The surface this antibody covers on its target, a bacterial HicB family protein, takes in a few β-strands, their neighbouring loops and one side of a helix. It mixes aromatic and aliphatic side chains with polar and charged ones.

The target sequence: MLKKYTLLYWQDGKWLVGRLRERSDVFSQGKTLSELESNIQEALSLMEDTDFENLPAGFKIKEMTVETQ

The starting antibody Fv: VH: EVQLVESGGGLVKPGGSLRLSCAASGFTISEDIMHWVRQAPGKGLEWVSSILLSGIIIYYADSVKGRFTISRDNSGNSLFLQMNSLRVEDTAVYYCARQNTNDDDDDDHYGKINWGQGTLVTVSS VL: QSVLTQTPSASGTPGQRVTISCSGSRSLIGNHDIYWFQQFPGAAPQLLIYRNNKRPSGVPARFSGSKSDTSASLAISGLRSEDEAHYYCAATLPSVLKLVFGGGTKVTVL

Predicted structure:
């Protein structure tokens, strides 16, 4: 399933540095934007693989809609 | 020549703190990936933490998150590891390692890794 | 799963070829550069092979590295008594600045 994410990125020396707005624990770097995007995709995949670790078997998922300002 | 010299190891009780230092020469510490890697007595190598760029990009192993803090001082060309809330399982030789972010032949890959000689941390009553 | 698996030991007589394997997933080995480190008793690790198959200056040509999508290998041709050491493979994951180490292989020269 394709999901849309917002990459926040900037130049720091020879590196492009970035993080996802929707997941502040996902950040990385690259010498080009293409490398940064690839590294962000891998970092996100690694974080998603561990999102449910240490949860009891049979945990349940429910989506919530929350009003924010 | 790349050289890395660790210091600051010693004996500490569980729950205590230590600060490790790594003095670097032969390269600019802010331009490369710096790692802390540890080795418990008789065991294999275990990655602990890494830092790149002026401290903006930092990663930790899950076993040390919230207890260890990696940092660097560019003017002194030095790397640090602040270790708090130490546990017996943190007993190890701690190595500082440098990973070149450029290869001599190919900018598309990272290059050589250089190791320090290590500093022993013993967490025991 | 970010695990590299090495057999714990290997042995050979002087002059033999010894091969050490390092196994893992395609996402770990196939997608990343593999490094090999040599560690003598009581000493720090030393770089032996980087970027899958490259030897730094000073490493003898009898050491060679190779990899496939799920396996990396270190070969020692012409085994010598001074090659008795522990050997570690590692994958570098630049996206998260991580090193993933194998468990190490003790090479014994008989």
């Amino acid at each position: 399933m394709l999901k849309k994410y917002t990459l926040l990125y900037w130049q720091d020396g020879k590196w492009l540095v970035g993080r996802l707005r929707e997941r502040s624990d996902v950040f990385s770097q690259g010498k080009t934007l293409s490398e940064l995007e690839s590294n962000i995709q891998e970092a996100l995949s690694l974080m998603e693989d561990t999102d449910f670790e240490n949860l009891p078997a049979g945990f349940k998922i429910k989506e919530m809609t929350v009003e924010t300002q | 020549e790349v050289q890395l010299v660790e210091s600051g190891g010693g004996l500490v009780k569980p729950g205590g703190s230590l600060r490790l230092s790594c003095a670097a020469s032969g390269f600019t510490i802010s331009e490369d990936i710096m790692h802390w890697v540890r080795q418990a007595p008789g065991k294999g190598l275990e990655w602990v933490s890494s830092i790149l760029l002026s401290g903006i990009i930092i990663y930790y192993a899950d076993s040390v998150k919230g207890r260890f803090t990696i940092s660097r001082d560019n003017s002194g060309n030095s790397l640090f590891l602040q270790m708090n809330s130490l546990r017996v399982e943190d007993t190890a030789v701690y190595y500082c390692a440098r990973q070149n972010t450029n290869d001599d032949d190919d900018d598309d890959h990272y290059g050589k890794i250089n190791w320090g000689q290590g500093t022993l941390v013993t967490v025991s009553s | 799963q970010s695990v590299l698996t090495q057999t714990p030991s290997a042995s050979g007589t002087p002059g033999q070829r010894v091969t050490i394997s390092c196994s893992g997933s395609r996402s770990l080995i196939g997608n990343h550069d593999i490094y090999w480190f040599q560690q003598f008793p009581g000493a720090a690790p030393q770089l032996l092979i980087y970027r899958n198959n490259k030897r730094p200056s000073g490493v003898p040509a009898r050491f060679s590295g190779s990899k496939s999508d799920t396996s990396a290998s270190l070969a020692i041709s012409g085994l010598r008594s001074e090659d008795e050491a522990h050997y570690y493979c590692a994958a570098t994951l630049p996206s998260v600045l991580k090193l993933v180490f194998g468990g190490g292989t003790k090479v014994t020269v008989l």

All structures and changes in binding described here are computed predictions, not measurements. Heavy-chain residues carry the prefix H:, light-chain residues L:, and target residues none. Numbering runs sequentially along each chain.

At the start, CDR-H2 lies across W15, V17 and F27 to Q29, while CDR-H3 reaches K14, W15 and K31. The light chain meets S28, Q29 and the helix from N39 to L46. Each variant is built on the running best, initially this starting design, and compared with it.

What happens with H:I58N in CDR-H2 and H:D107G in CDR-H3?

Result: Predicted affinity holds steady, and neither swap is kept. H:58 only grazes F27 as either residue. With glycine at H:107, the backbone hydrogen bond to K31 fades to a faint contact, while H:L53 gains contact with D12. That bond appears dispensable, or its loss is offset.

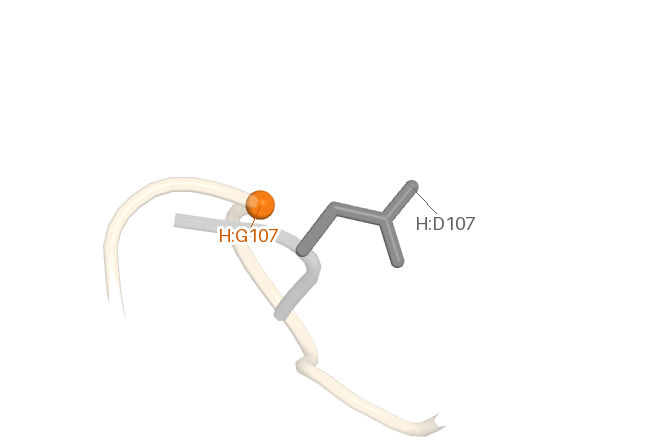
H:D107G, with no target residue near enough to draw; close-ups show the old side chain in gray, the new in orange and target residues in blue. Here and below, any dashes link polar atoms that lie close in one sampled model; the text goes by what most predictions agree on, which may be fewer bonds.

How do H:L52Y in CDR-H2 and H:Y110R in CDR-H3 fare together?

Result: Predicted affinity falls, so the pair is dropped. In the running best, both residues rest against W15, and H:L52 also touches Q29. The variant cannot be placed reliably on the target, so its contacts are unknown. A bulkier ring and a new charge could each disturb the packing around the tryptophan.

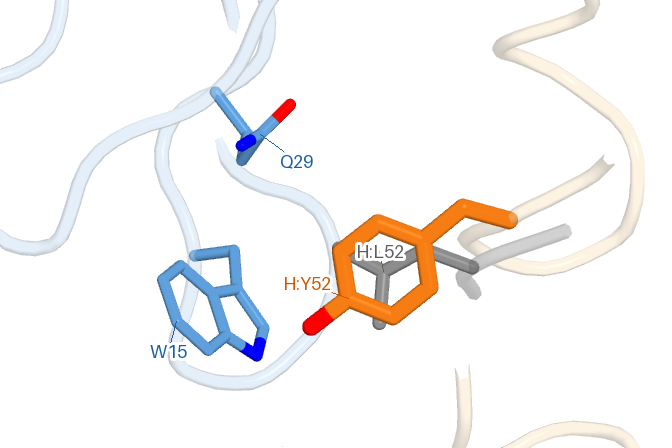
H:L52Y with W15 and Q29.

What about H:T101Q in CDR-H3 with L:P94T in CDR-L3?

Result: The pair is predicted to be harmful and is discarded. H:T101 normally touches W15 and hydrogen-bonds to K14 and, through its backbone, to K31. The backbone of L:P94 bonds to Q29. No trustworthy model of the new complex emerges, leaving open whether the longer glutamine or the loss of proline is responsible.

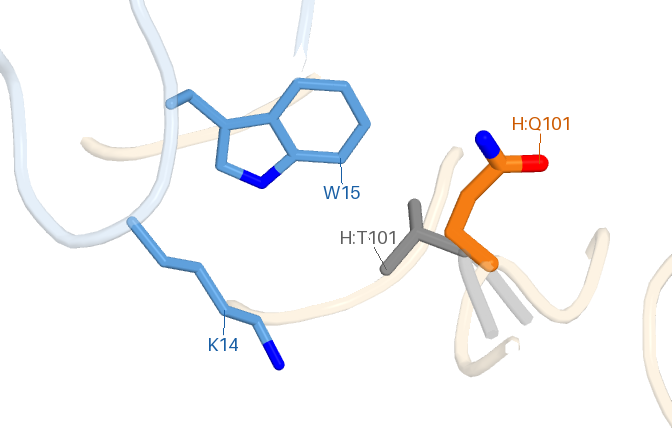
H:T101Q with K14 and W15.

What follows from H:T101D combined with L:S95Y in CDR-L3?

Result: Predicted affinity falls sharply, and the starting design stands. L:S95 ordinarily nestles against N39 and E42, with a hydrogen bond to E42 and a backbone bond to S28. Tyrosine may be too large for that space. However, the variant's placement is uncertain, and H:T101D also alters a residue that contacts K14, W15 and K31.

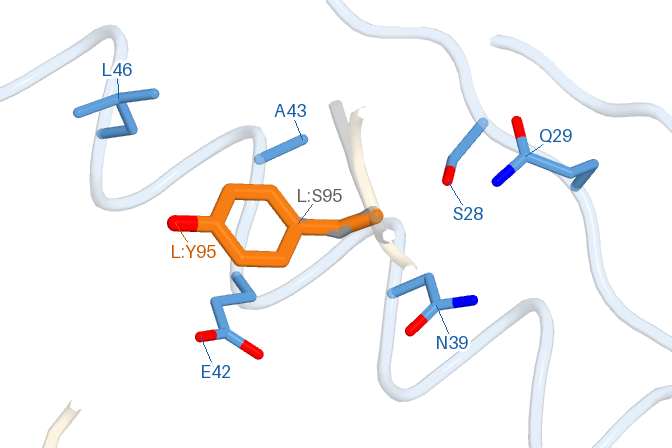
L:S95Y with S28, Q29, N39, E42, A43 and L46.

What does H:K112P do by itself in CDR-H3?

Result: The swap is predicted to be harmless but no help, and is not kept. Neither lysine nor proline makes lasting contact with the target. H:D108 comes near the similarly charged E35, at no evident net cost.

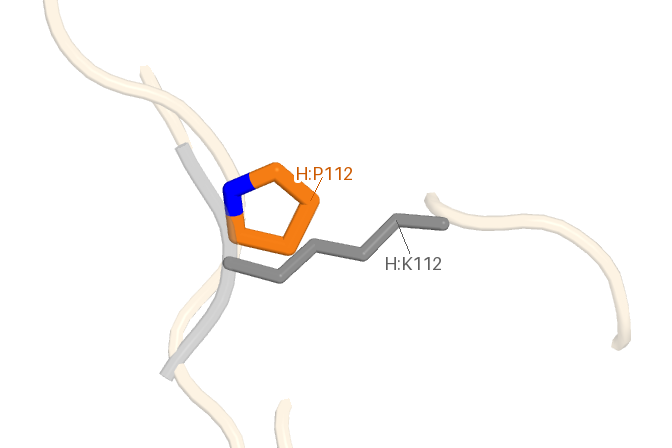
H:K112P, with no target residue near enough to draw.

And L:T92Y alone, in CDR-L3?

Result: Predicted affinity rises, making this the running best. Neither residue at L:92 holds a steady contact with the target. Elsewhere, H:D103 gains a salt bridge to K31 and L:L97 settles against Q29, while H:Y110 leaves W15. The larger ring probably acts indirectly, by adjusting how the binding loops sit.

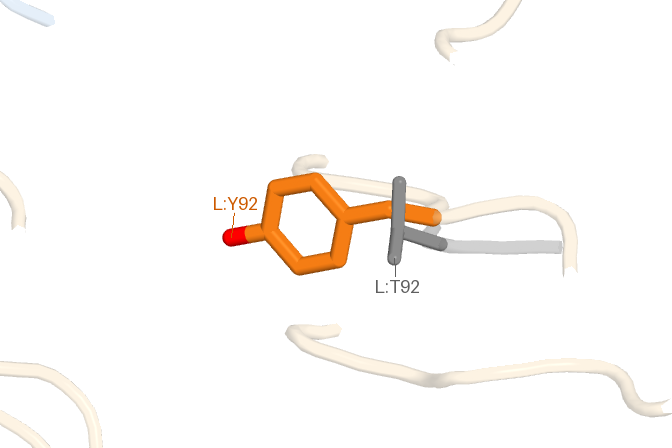
L:T92Y, with no target residue near enough to draw.

How does the design respond to H:Y59R in CDR-H2 with L:P94V?

Result: Predicted affinity is essentially unchanged, so neither is adopted. Like tyrosine, arginine lies against F27 and hydrogen-bonds to its backbone, plausibly because it too is long and ends in a hydrogen-bond donor. Valine at L:94 preserves the bond to Q29, which uses the binder's backbone and so need not depend on proline.

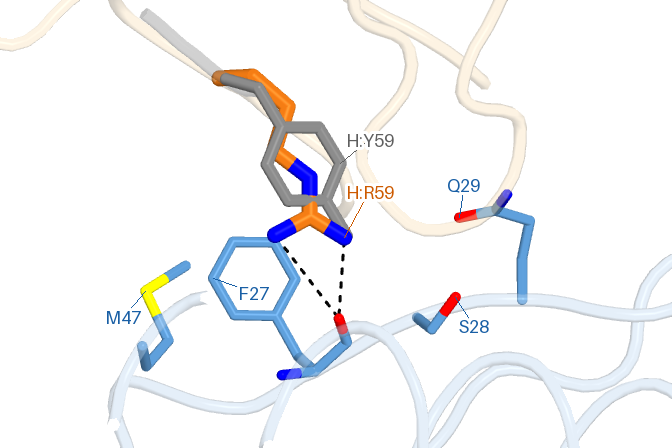
H:Y59R with F27, S28, Q29 and M47.

What if H:T101D is paired with L:P94Q?

Result: Together they are predicted to be harmful, and both are set aside. Aspartate at H:101 still touches W15 but loses threonine's hydrogen bonds to K14 and K31. Glutamine at L:94 keeps the backbone bond to Q29 and adds a hydrogen bond to E35. The lost lysine contacts are the likelier cost, though the swaps are not tested separately.

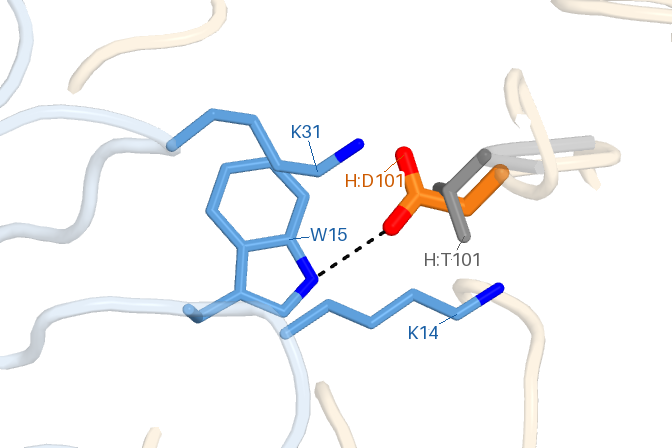
H:T101D with K14, W15 and K31.

What is the effect of H:Y59I on its own?

Result: There is a large fall in predicted affinity, and tyrosine stays. Isoleucine loses both the contact with the F27 side chain and the hydrogen bond to its backbone, and L:L97 slips off Q29. Set beside the tolerated arginine, this suggests that H:59 needs reach and a donor, which a short, branched hydrocarbon cannot supply.

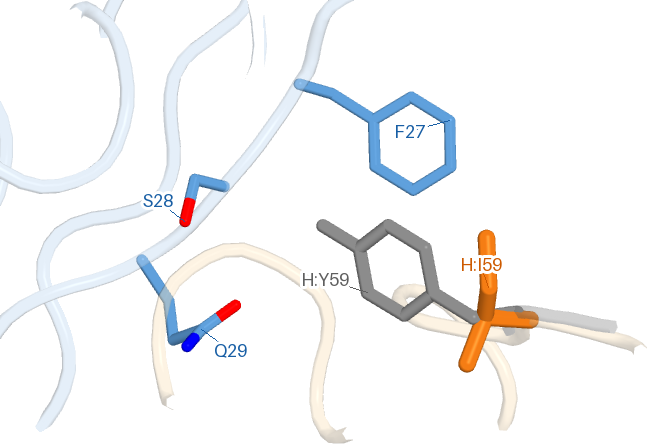
H:Y59I with F27, S28 and Q29.

How do H:I57P in CDR-H2 and H:H109V in CDR-H3 work out?

Result: The pair is predicted to be helpful, and both join L:T92Y in the running best. In the design being compared, H:I57 touches V17 and Q29. Proline keeps these and adds F27, which neighbouring H:I56 now reaches too. H:109 has no stable target contact before or after. The compact proline may seat CDR-H2 better on this hydrophobic patch, though an indirect contribution from valine remains possible.

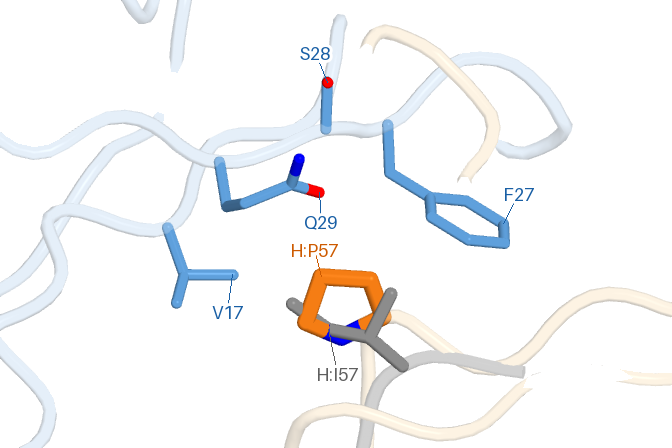
H:I57P with V17, F27, S28 and Q29.

What comes of H:I56F in CDR-H2 together with L:P94Q?

Result: Predicted affinity rises, and both swaps are carried forward. Phenylalanine retains isoleucine's contacts with W10, V17 and F27 and extends to R19; a broad ring plausibly suits these aromatic neighbours. L:Q94 keeps its backbone bond to Q29 and now touches and hydrogen-bonds to N39.

Nearby, H:S54 gains a hydrogen bond to D12 and the L:S95 backbone gains one to Q29. H:D62 moves away from the target's like-charged E53, while H:P57 loses Q29 and L:S95 loses A43. Both swaps add contacts, so neither can take sole credit.

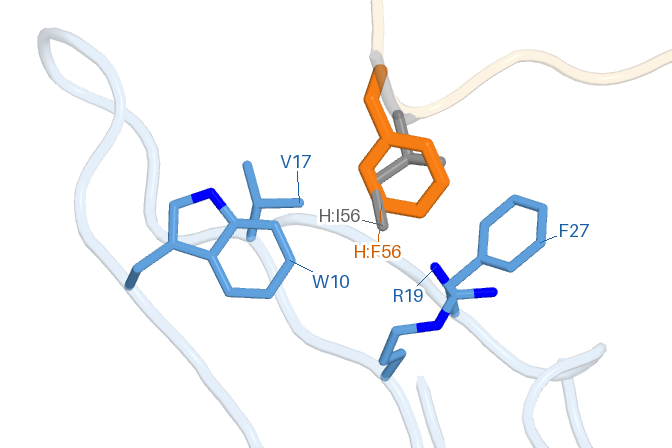
H:I56F with W10, V17, R19 and F27.

What about L:H32R in CDR-L1 with L:L97Q in CDR-L3?

Result: Predicted affinity drops steeply, and neither is kept. Histidine lies against E42 and hydrogen-bonds to it, whereas arginine forms a salt bridge instead. L:97 touches Q29 as either residue. These contacts do not explain so large a fall, and a new salt bridge is evidently no guarantee of a predicted gain.

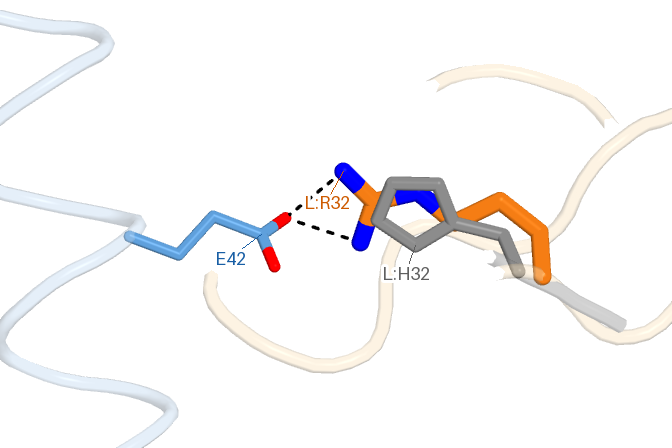
L:H32R with E42.

How does H:T101D fare alongside L:V96I in CDR-L3?

Result: This combination is predicted to be neutral, and the running best stands. Aspartate stays against W15, adds a hydrogen bond to it, and replaces the backbone bond to K31 with a salt bridge. Isoleucine covers A43 and L46 as valine does. H:Y59 gains packing against Q29 and L:Q94 against W15, but H:L53 loses D12 and H:F56 loses R19.

Aspartate's contacts thus vary with its surroundings. Its tolerance here may reflect the engagement of K31, which is missing when it is paired with L:P94Q on the earlier design.

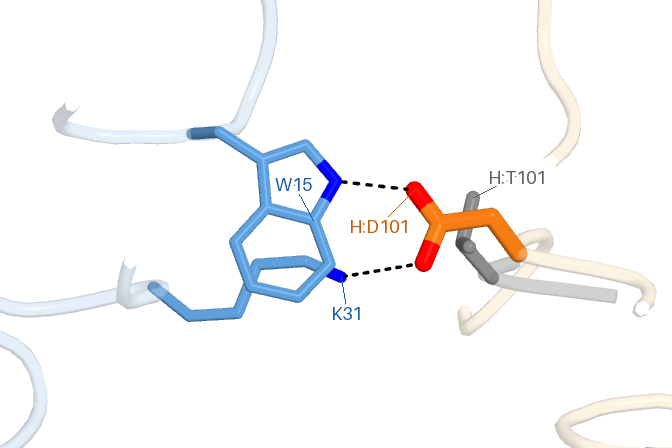
H:T101D with W15 and K31.

What do H:L53E and H:F56Y, both in CDR-H2, bring?

Result: Predicted affinity neither rises nor falls appreciably, so both are left behind. H:E53 gives up leucine's contact with D12, but stays against W15, hydrogen-bonds to it and forms a salt bridge with K14. H:Y56 holds W10 and V17 but loses R19 and F27. H:T101 regains a bond to K14, while H:D62 approaches the target's E53 again. Polar gains may be cancelling lost packing.

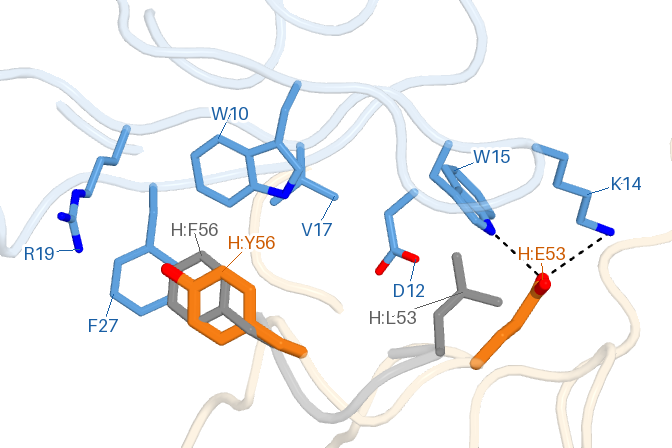
H:F56Y and H:L53E with W10, D12, K14, W15, V17, R19 and F27.

What happens with H:D104K in CDR-H3 and L:L93G in CDR-L3?

Result: The pair is predicted to be very harmful and is rejected. H:D104 forms a salt bridge with K14, whereas lysine, which shares K14's charge, finds no steady partner. Glycine removes the faint contacts of L:L93 with E42 and L46 and may loosen the loop. H:L53 also leaves D12 and W15, and H:F56 leaves R19, although H:P57 regains Q29. Charge reversal is a plausible cause, but it is not isolated.

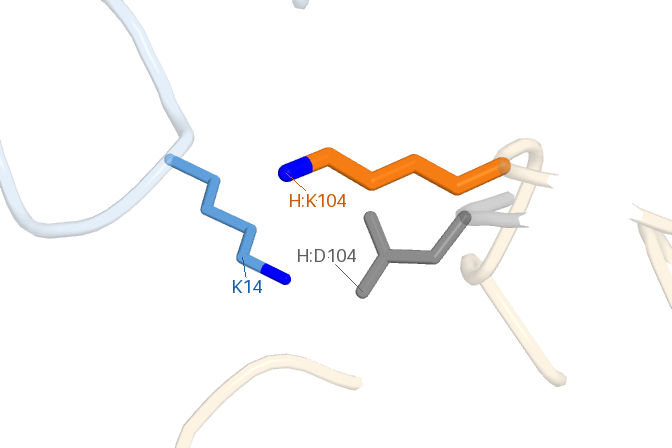
H:D104K with K14.

How does CDR-H2 take H:L52F and H:P57F together?

Result: Predicted affinity falls a long way, and neither swap is retained. H:F52 keeps leucine's contacts with W15 and Q29, and H:F57 adds S28 to proline's V17 and F27. Their neighbour H:F56, however, loses V17, R19 and F27, and H:D62 nears the target's E53. The added rings seem to crowd out the one already there.

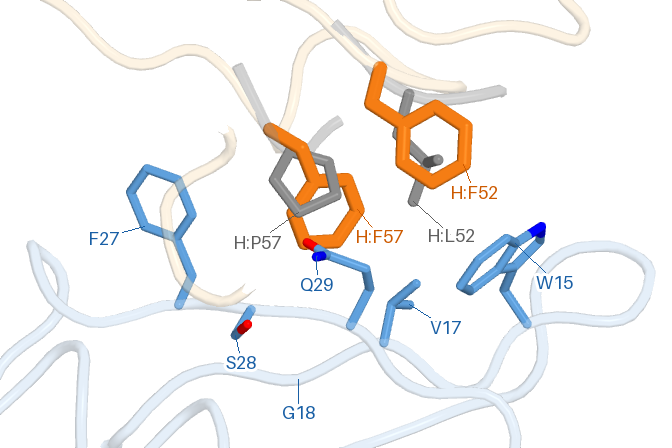
H:P57F and H:L52F with W15, V17, G18, F27, S28 and Q29.

And H:L52F with H:Y59L?

Result: These swaps are predicted to be harmful, and the running best is unchanged. H:F52 adds V17 to its contacts with W15 and Q29. H:L59 still touches F27 but cannot make tyrosine's hydrogen bonds to Q29 and the F27 backbone. Also lost are H:L53 against D12, H:F56 against R19 and the L:S95 backbone bond to Q29. This fits the need for a donor at H:59, though the larger H:52 may contribute.

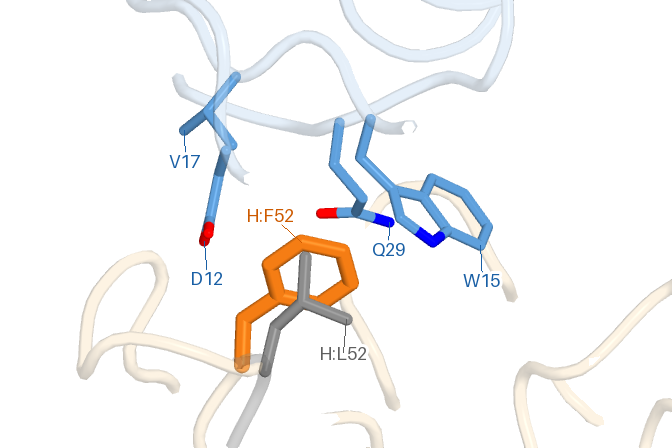
H:L52F with D12, W15, V17 and Q29.

The best design overall carries H:I56F, H:I57P, H:H109V, L:T92Y and L:P94Q. Its predicted affinity is far above that of the starting design, and its interface is modelled with confidence.

Its sequence: VH: EVQLVESGGGLVKPGGSLRLSCAASGFTISEDIMHWVRQAPGKGLEWVSSILLSGFPIYYADSVKGRFTISRDNSGNSLFLQMNSLRVEDTAVYYCARQNTNDDDDDDVYGKINWGQGTLVTVSS VL: QSVLTQTPSASGTPGQRVTISCSGSRSLIGNHDIYWFQQFPGAAPQLLIYRNNKRPSGVPARFSGSKSDTSASLAISGLRSEDEAHYYCAAYLQSVLKLVFGGGTKVTVL

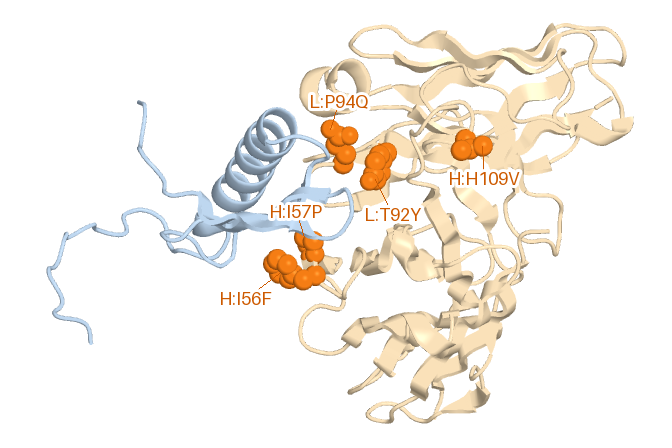
The whole final complex, with the target in pale blue, the binder in pale orange and side chains that differ from the start as orange spheres.

On the target's strands, the predictions favor fitted hydrophobic packing from CDR-H2: phenylalanine at H:56 over W10, V17, R19 and F27, compact proline at H:57, and leucine at H:52 against W15 and Q29. H:59 does best with a long hydrogen-bond donor, tyrosine or arginine, reaching the F27 backbone.

Around K14 and K31, the favored design has aspartates at H:104 and H:103, with threonine at H:101 beside W15. Along the helix, it has glutamine at L:94 for N39, a small serine at L:95 and histidine at L:32 for E42, and valine or isoleucine at L:96 for A43 and L46. Tyrosine at L:92 is predicted to help without steadily touching the target.

The predictions argue most directly against a purely aliphatic residue at H:59. On the evidence of paired swaps only, they also discourage extra rings at H:52, H:57 or L:95, a positive charge at H:104 facing K14, and L:H32R combined with L:L97Q.